Q: How does a binder grip a surface that mixes greasy side chains with exposed backbone and charged groups? Covering the former sheds water favorably, but burying the latter costs energy unless they find partners. That is the problem at this site on a META domain-containing protein from Lentzea.

The target sequence, possibly a single domain, is: MRELEGAWTVDGLVADGDVSPLPAGVKATISFEEGRIHVHGGCNSGSADGCEVDGRTITFGPLVSTLMLCGPDEMAVEHAVFTVLGRGEVTYRVDGEAVTLTNAEGAGLRLRR

The starting nanobody, numbered sequentially rather than by an antibody scheme, is: QVQLQESGGGLVQAGGSLRLSCAASGNISGIAATGWYRQAPGKEREFVASITRDGETNYADSVKGRFTISRDNAKNTVYLQMNSLKPEDTAVYYCAVPFLLTGRVYDYRIYWGQGTQVTVSS

Folding the sequences together gives this model.
């Protein structure tokens, strides 16, 4: 967990092998601390407990979040973020200062500090 | 299924007021929030206002201070009071709700109403 600790900005959405930037003005973040994931998906914020790392696999408990409405771009980013995280398991790859999380279905998030 | 029925649109002079209604029926147990969006011809749909089940409200900057969202739980209806209307408020207004299909955040859907036209003349 040491290399993942702290706050990360989501700067790309991974789908079908392609990486897309976030729409202008939408901010999304993820942080890892003390066995917990905290996420801001663009509109709503949430967290999951029981965060553990085994090799390059991160597992965590159910993601719980608020459910408010925002603009269409924020809601679209949030849907993508929660889809990546919603199954409770991702793998990660470190590439320089960037980290890419992907789930078993190939959806992912590109993170930077 | 949840059904949303909008009403209250129409033609109004600049400076006037309208109140839009969004009545929800059917399977309403999963509704966590209700929002209003609008779309003018040739423009992207934009957020206007929302209210959560707990009563927390959110407004776009362009309408803050002029529009008020509220809820009448007895009628399962959300209102948008629009005051000091301007020609740039002219749009089709859509009511929307997020709905959790399985109780999991990755499996929610947004249900939309059919829209109601608001036209503000100068």
């Amino acid at each position: 967990m040491r290399e993942l600790e702290g706050a990360w900005t989501v700067d790309g959405l991974v789908a079908d092998g392609d990486v897309s930037p976030l729409p202008a003005g939408v901010k999304a973040t993820i942080s890892f601390e003390e066995g917990r994931i905290h996420v801001h998906g663009g509109c709503n914020s949430g967290s999951a407990d029981g965060c553990e790392v085994d090799g390059r696999t991160i597992t965590f408990g159910p993601l719980v979040s608020t459910l408010m409405l925002c603009g269409p771009d924020e809601m679209a980013v949030e849907h993508a973020v929660f889809t990546v995280l919603g199954r409770g398991e991702v793998t990660y790859r470190v590439d320089g200062e960037a980290v890419t999380l992907t789930n078993a279905e190939g959806a992912g998030l590109r993170l930077r500090r | 299924q949840v059904q949303l029925q909008e009403s209250g649109g129409g033609l109004v002079q600049a400076g006037g007021s309208l109140r839009l209604s969004c009545a929800a029926s059917g399977n309403i147990s999963g509704i966590a929030a209700t929002g209003w969006y609008r779309q003018a011809p040739g423009k992207e749909r934009e957020f206007v206002a929302s209210i959560t089940r707990d009563g927390e409200t959110n407004y776009a900057d362009s309408v803050k201070g002029r529009f008020t969202i509220s809820r009448d739980n007895a009628k399962n209806t959300v209102y948008l009071q629009m005051n000091s209307l301007k020609p740039e408020d002219t749009a089709v207004y859509y009511c929307a709700v997020p709905f959790l299909l399985t109780g999991r955040v990755y499996d929610y859907r947004i249900y939309w109403g059919q829209g109601t036209q608001v036209t503000v003349s100068s």

A: The nanobody meets a target loop around L67, M68 and L69, along with nearby helical residues such as M75 and F82. Every structure here, and every gain, loss or tie, is a computational estimate rather than a measurement. Each candidate mutates the nanobody and is compared with the parent sequence, the best design so far.

Q: A32 in CDR1 rests on target L67, and S50 in CDR2 hydrogen-bonds to the backbone of target L69. Rank A32Y with S50V against the parent: which is predicted to bind more strongly?

A: The parent, by far. The candidate has no reliable modelled placement. Valine cannot make serine's side-chain hydrogen bond, and tyrosine may crowd the loop, so either could be responsible.

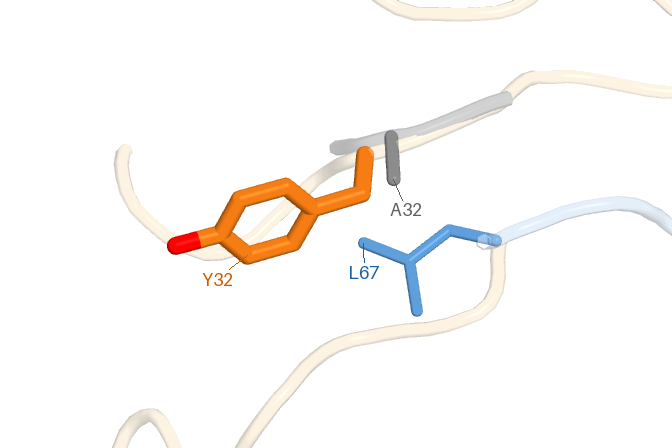
A32Y is shown near target L67, with the old side chain gray, the new one orange and target residues blue. Here and below, any dashes link polar atoms that lie close in one sampled model; the text counts only contacts that most of the models share.

Q: T34 in CDR1 grazes target L69, whose backbone S50 holds. Gain, loss or no change from T34Q with S50L?

A: A large predicted loss, with no dependable pose. Position 50 again trades its hydroxyl for a larger hydrocarbon, a plausible shared cause.

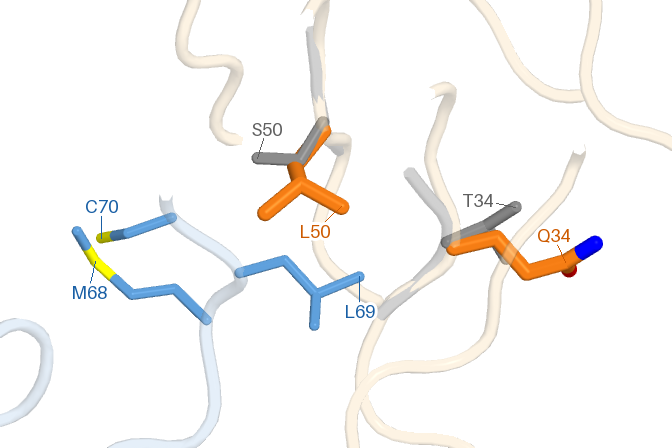
S50L and T34Q are laid onto the earlier design's pose beside target M68, L69 and C70.

Q: G35 in CDR1 brushes target L69, and Y108 in CDR3 lies against target M75. Suppose someone swaps in G35A and Y108N. Is that an upgrade?

A: No, a severe predicted downgrade, and the binding geometry is uncertain. Asparagine offers methionine little nonpolar surface, and even a methyl group may be too much at 35.

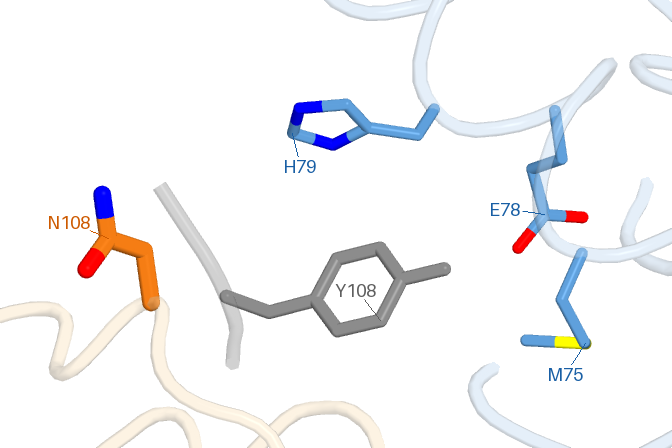
Y108N is laid onto the earlier design's pose near target M75, E78 and H79.

Q: In CDR3, F99 has no consistent target contact, while V105 touches target L63 and F82. How does F99D with V105P rank?

A: The parent is predicted to bind more strongly, and the candidate finds no trustworthy pose. Proline restricts the backbone and aspartate replaces a ring with a charge, so either might reshape CDR3.

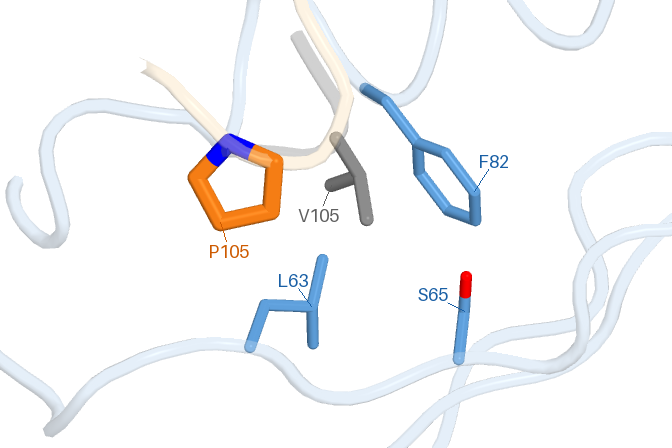
V105P appears with target L63, S65 and F82.

Q: G30 in CDR1 makes no lasting contact, and P98 in CDR3 sits against target L69. Gain, loss or no change from G30R with P98R?

A: A large predicted gain, so this becomes the parent sequence. R98 lies along target L67 and L69, hydrogen-bonds to the M68 backbone and forms a salt bridge with E78. Binder N58 and Y106 also gain hydrogen bonds to the backbones of target L69 and G86, respectively. R30 remains unengaged, so R98 is the likelier cause, though not isolated: its hydrocarbon stem suits the leucines and its charged tip suits the acid.

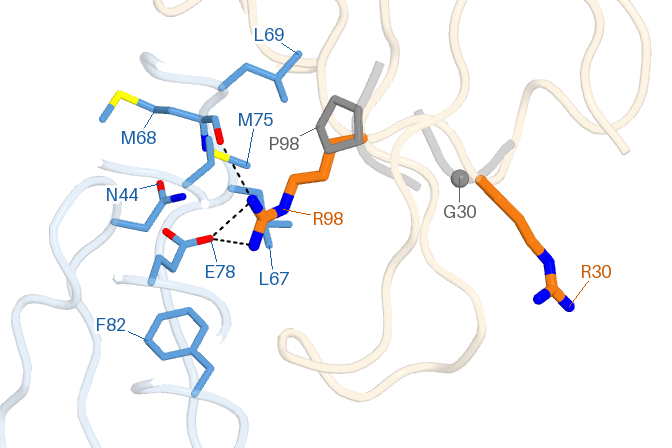
P98R and G30R are shown with target residues including L67, M68, L69 and E78.

Q: T52 in CDR2 contacts target M68. Y108 covers target M75 and, in this parent, hydrogen-bonds to target E78. Would T52I with Y108L be an upgrade?

A: No, a steep predicted downgrade. I52 only skims target L67 and M68, and L108 moves to target L67, giving up both of tyrosine's contacts. Binder S50 loses its hydrogen bond and F47 loses target L69 and G71, which suggests the whole interface shifts.

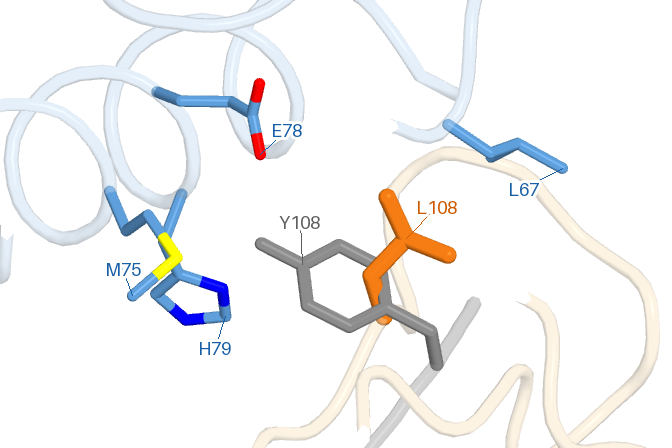
Y108L is drawn with target L67, M75, E78 and H79.

Q: G35 lightly touches target L69, while S50 both presses against it and bonds to its backbone. Which ranks higher, G35S with S50L or the parent?

A: The parent is predicted to be much stronger, and the candidate cannot be placed with confidence. Both mutations add bulk beside the same target leucine, where room is probably scarce.

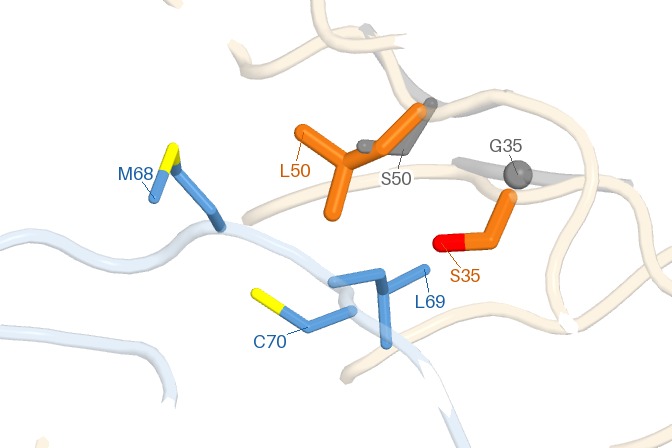
S50L and G35S are laid onto the earlier design's pose near target M68, L69 and C70.

Q: R98 engages target L67, M68, L69 and E78, while R104 in CDR3 just reaches target G86. Gain, loss or no change from R98S with R104H?

A: A predicted loss. S98 keeps only target L69, H104 has no stable contact, and binder Y106 loses its hydrogen bond. Serine is too short to reach the glutamate and carries no charge, which probably explains much of the decline.

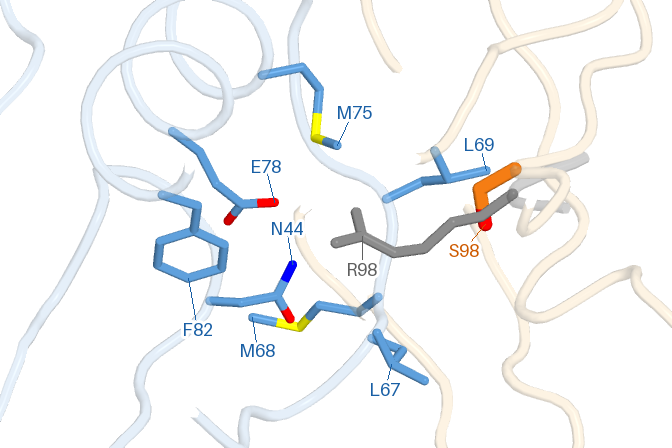
R98S is shown among target residues including L67, M68, L69 and E78.

Q: With T52 on target M68 and Y108 on target M75 and E78, suppose someone swaps in T52K and Y108F. An upgrade?

A: No, a predicted downgrade. K52 still touches target M68, but F108 shifts to target H79, and binder N58 loses its hydrogen bond. Binder Y37 and I110 pick up target M75, evidently without compensating. Tyrosine's hydroxyl may help position the ring, although the lysine could also be costly.

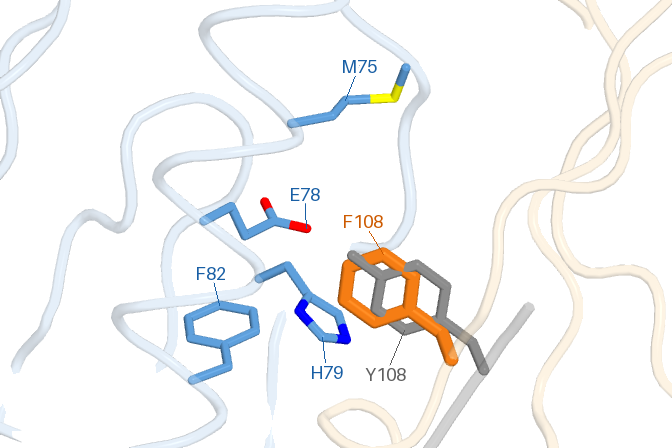
Y108F appears beside target M75, E78, H79 and F82.

Q: A96 in CDR3 has a faint contact with target L69, and Y108 still meets target M75 and E78. Rank A96K with Y108L against the parent.

A: The parent wins by a wide predicted margin, and no convincing complex emerges. Lysine may force a long, charged side chain into tight surroundings, while leucine again removes the ring and hydroxyl at 108.

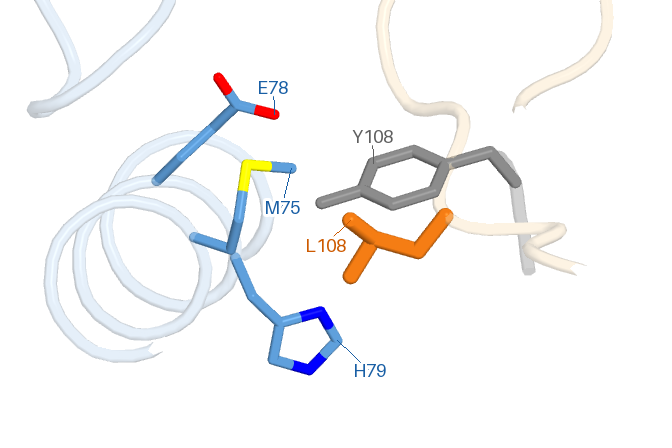
Y108L is shown near target M75, E78 and H79.

Q: Y106 in CDR3 lies over target F82 and G86 and bonds to the G86 backbone. I110 grazes target L69 and M75. Gain, loss or no change from Y106F with I110L?

A: Essentially no predicted change, so the parent stays. F106 keeps the ring contacts without the hydrogen bond, and L110 grazes the same residues. The ring seems to matter more than the hydroxyl at 106.

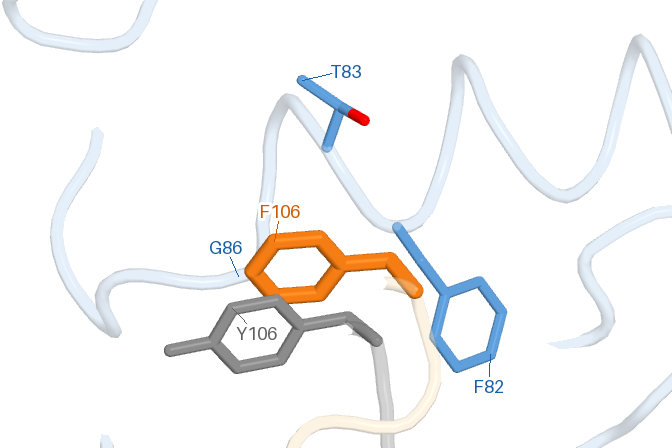
Y106F is drawn with target F82, T83 and G86.

Q: R98 links the target loop to E78, and I110 sits at the edge of target L69 and M75. Would R98V with I110S be an upgrade?

A: No, a major predicted downgrade, without a credible pose. Valine can supply neither the salt bridge nor the side-chain hydrogen bond, and serine removes nonpolar bulk nearby.

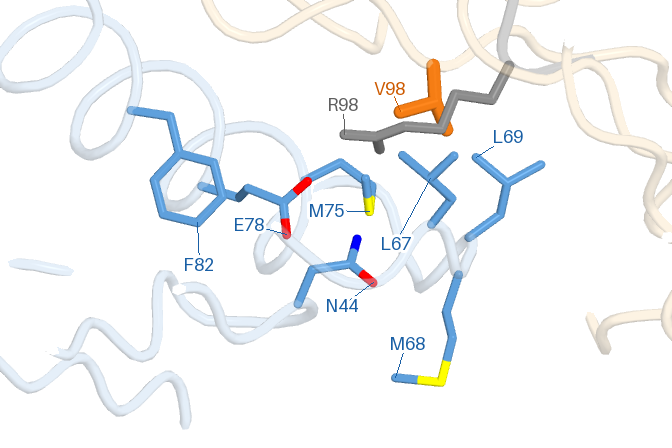
R98V appears with target residues including L67, M68, L69 and E78.

Q: T52 touches target M68, and R98 holds that residue's backbone along with target L67, L69 and E78. How does T52I with R98F rank?

A: Far below the parent in predicted binding, with its placement unresolved. Phenylalanine is large but cannot pair with glutamate, suggesting that size alone does not replace arginine. T52I may contribute too, having appeared in another much weaker candidate.

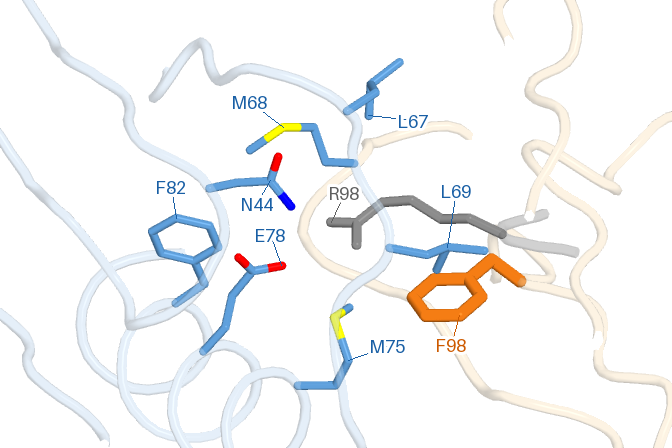
R98F is shown with target residues including L67, M68, L69 and E78.

Q: Neither E56 in CDR2 nor F99 in CDR3 keeps a regular contact with the target. Gain, loss or no change from E56L with F99Y?

A: A predicted gain, and both mutations enter the parent sequence. L56 settles against target T66 and M68, while Y99 remains out of contact. Binder N58 adds a contact with target M68 and V105 with target F82, though Y106 loses its hydrogen bond. Leucine probably helps by covering methionine better than a charged glutamate can, but an indirect effect of Y99 remains possible.

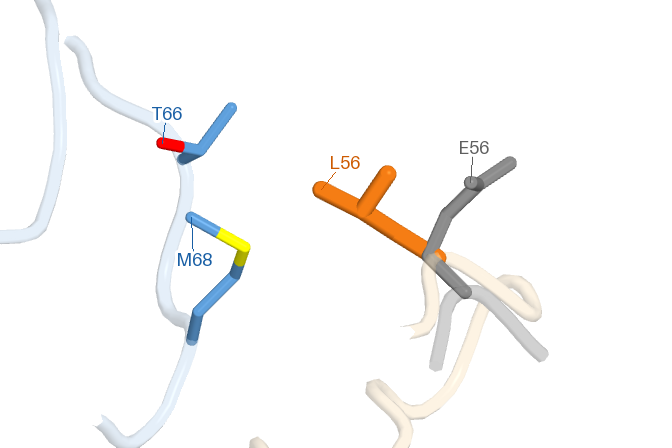
E56L is drawn beside target T66 and M68.

Q: G35 skirts target L69, and L100 in CDR3 leans on target L67. Suppose someone swaps in G35M and L100N. An upgrade?

A: No, a large predicted downgrade, and the pose is unreliable. Methionine may not fit where glycine sits, and asparagine is a poor partner for a leucine.

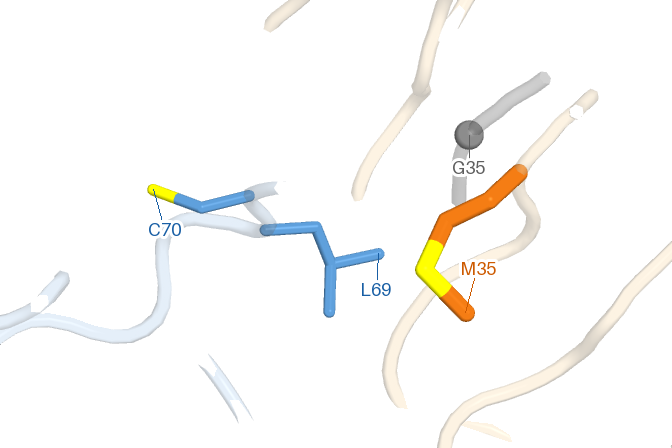
G35M appears near target L69 and C70.

Q: From those same contacts, G35 by target L69 and L100 on target L67, rank G35D with L100I against the parent.

A: The parent is expected to bind far more strongly, and the candidate again lacks a settled pose. Isoleucine is a conservative change, so suspicion falls on aspartate. Alanine, serine, methionine and aspartate at 35 all accompany large losses, suggesting a need for glycine's small size or flexibility.

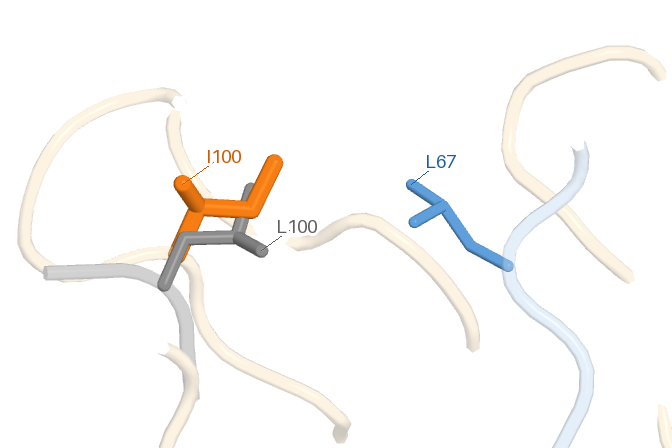
L100I is shown with target L67.

Q: T34 brushes target L69. N58 in CDR2 touches target M68 and hydrogen-bonds to the L69 backbone. Gain, loss or no change from T34H with N58M?

A: A predicted loss. H34 still only brushes target L69, and M58 contacts target M68 and C70 but forfeits the hydrogen bond. Binder L56 also loses target T66. Extra nonpolar contact apparently does not repay those losses, even though binder R104 no longer sits near the like charge of target R87.

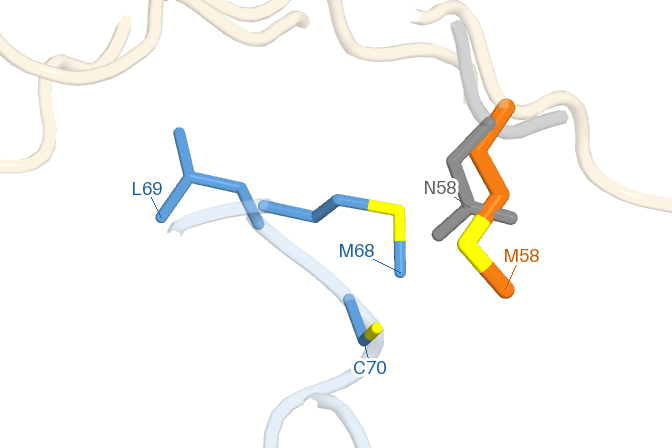
N58M is drawn with target M68, L69 and C70.

Q: L100 rests on target L67, and Y106 on target F82 and G86. Would L100V with Y106F be an upgrade?

A: No, more of a wash in the predictions, so the parent stays. V100 hardly reaches target L67, while F106 keeps its partners and adds target T83. Binder V105 trades target L67 for V64, L56 loses target T66, and N58 loses target M68. The contacts do not clearly explain the tie, but both positions seem to tolerate these similar side chains.

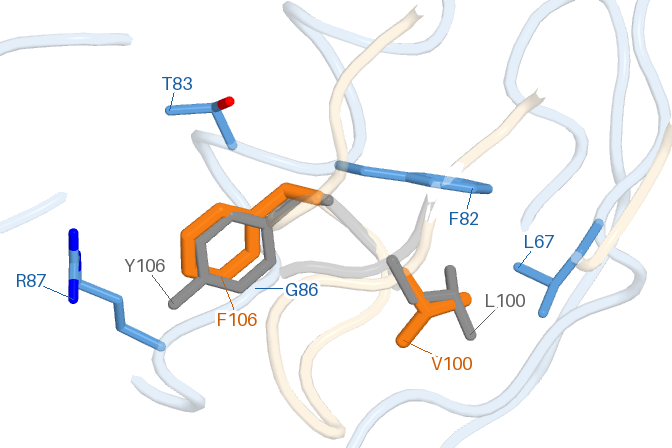
Y106F and L100V appear with target L67, F82, T83, G86 and R87.

Q: Which design comes out best overall?

A: The one carrying G30R, E56L, P98R and F99Y. It has a confidently modelled interface and is predicted to bind far better than the start.

Its sequence is: QVQLQESGGGLVQAGGSLRLSCAASGNISRIAATGWYRQAPGKEREFVASITRDGLTNYADSVKGRFTISRDNAKNTVYLQMNSLKPEDTAVYYCAVRYLLTGRVYDYRIYWGQGTQVTVSS

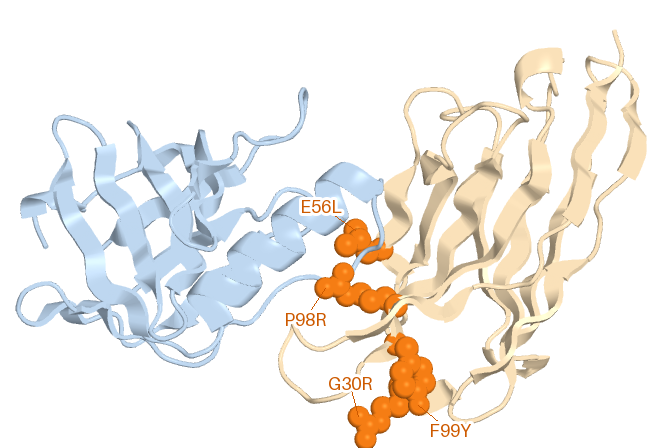
The final complex shows the target in pale blue, the binder in pale orange and the side chains that differ from the start as orange spheres.

Q: What does this target want from a binder?

A: The predictions favor covering the nonpolar side chains of the target's L67 to C70 loop while giving its backbone polar partners. Binder S50 and N58 bond to the backbone of target L69, and framework Y37 to that of C70, with F47 lying alongside. Arginine suits 98, where it spans the loop and reaches target E78. Leucine at 56 covers target M68, next to binder T52.

Toward the helices, the predictions favor tyrosine at 108 against target M75, valine at 105 against L63 and F82, and either tyrosine or phenylalanine at 106. Leucine or valine serves at 100.

They disfavor any side chain tried at 35, hydrocarbons in place of S50 or N58, and replacing R98, T52 or Y108. Because the mutations come in pairs, each single-position preference remains an inference.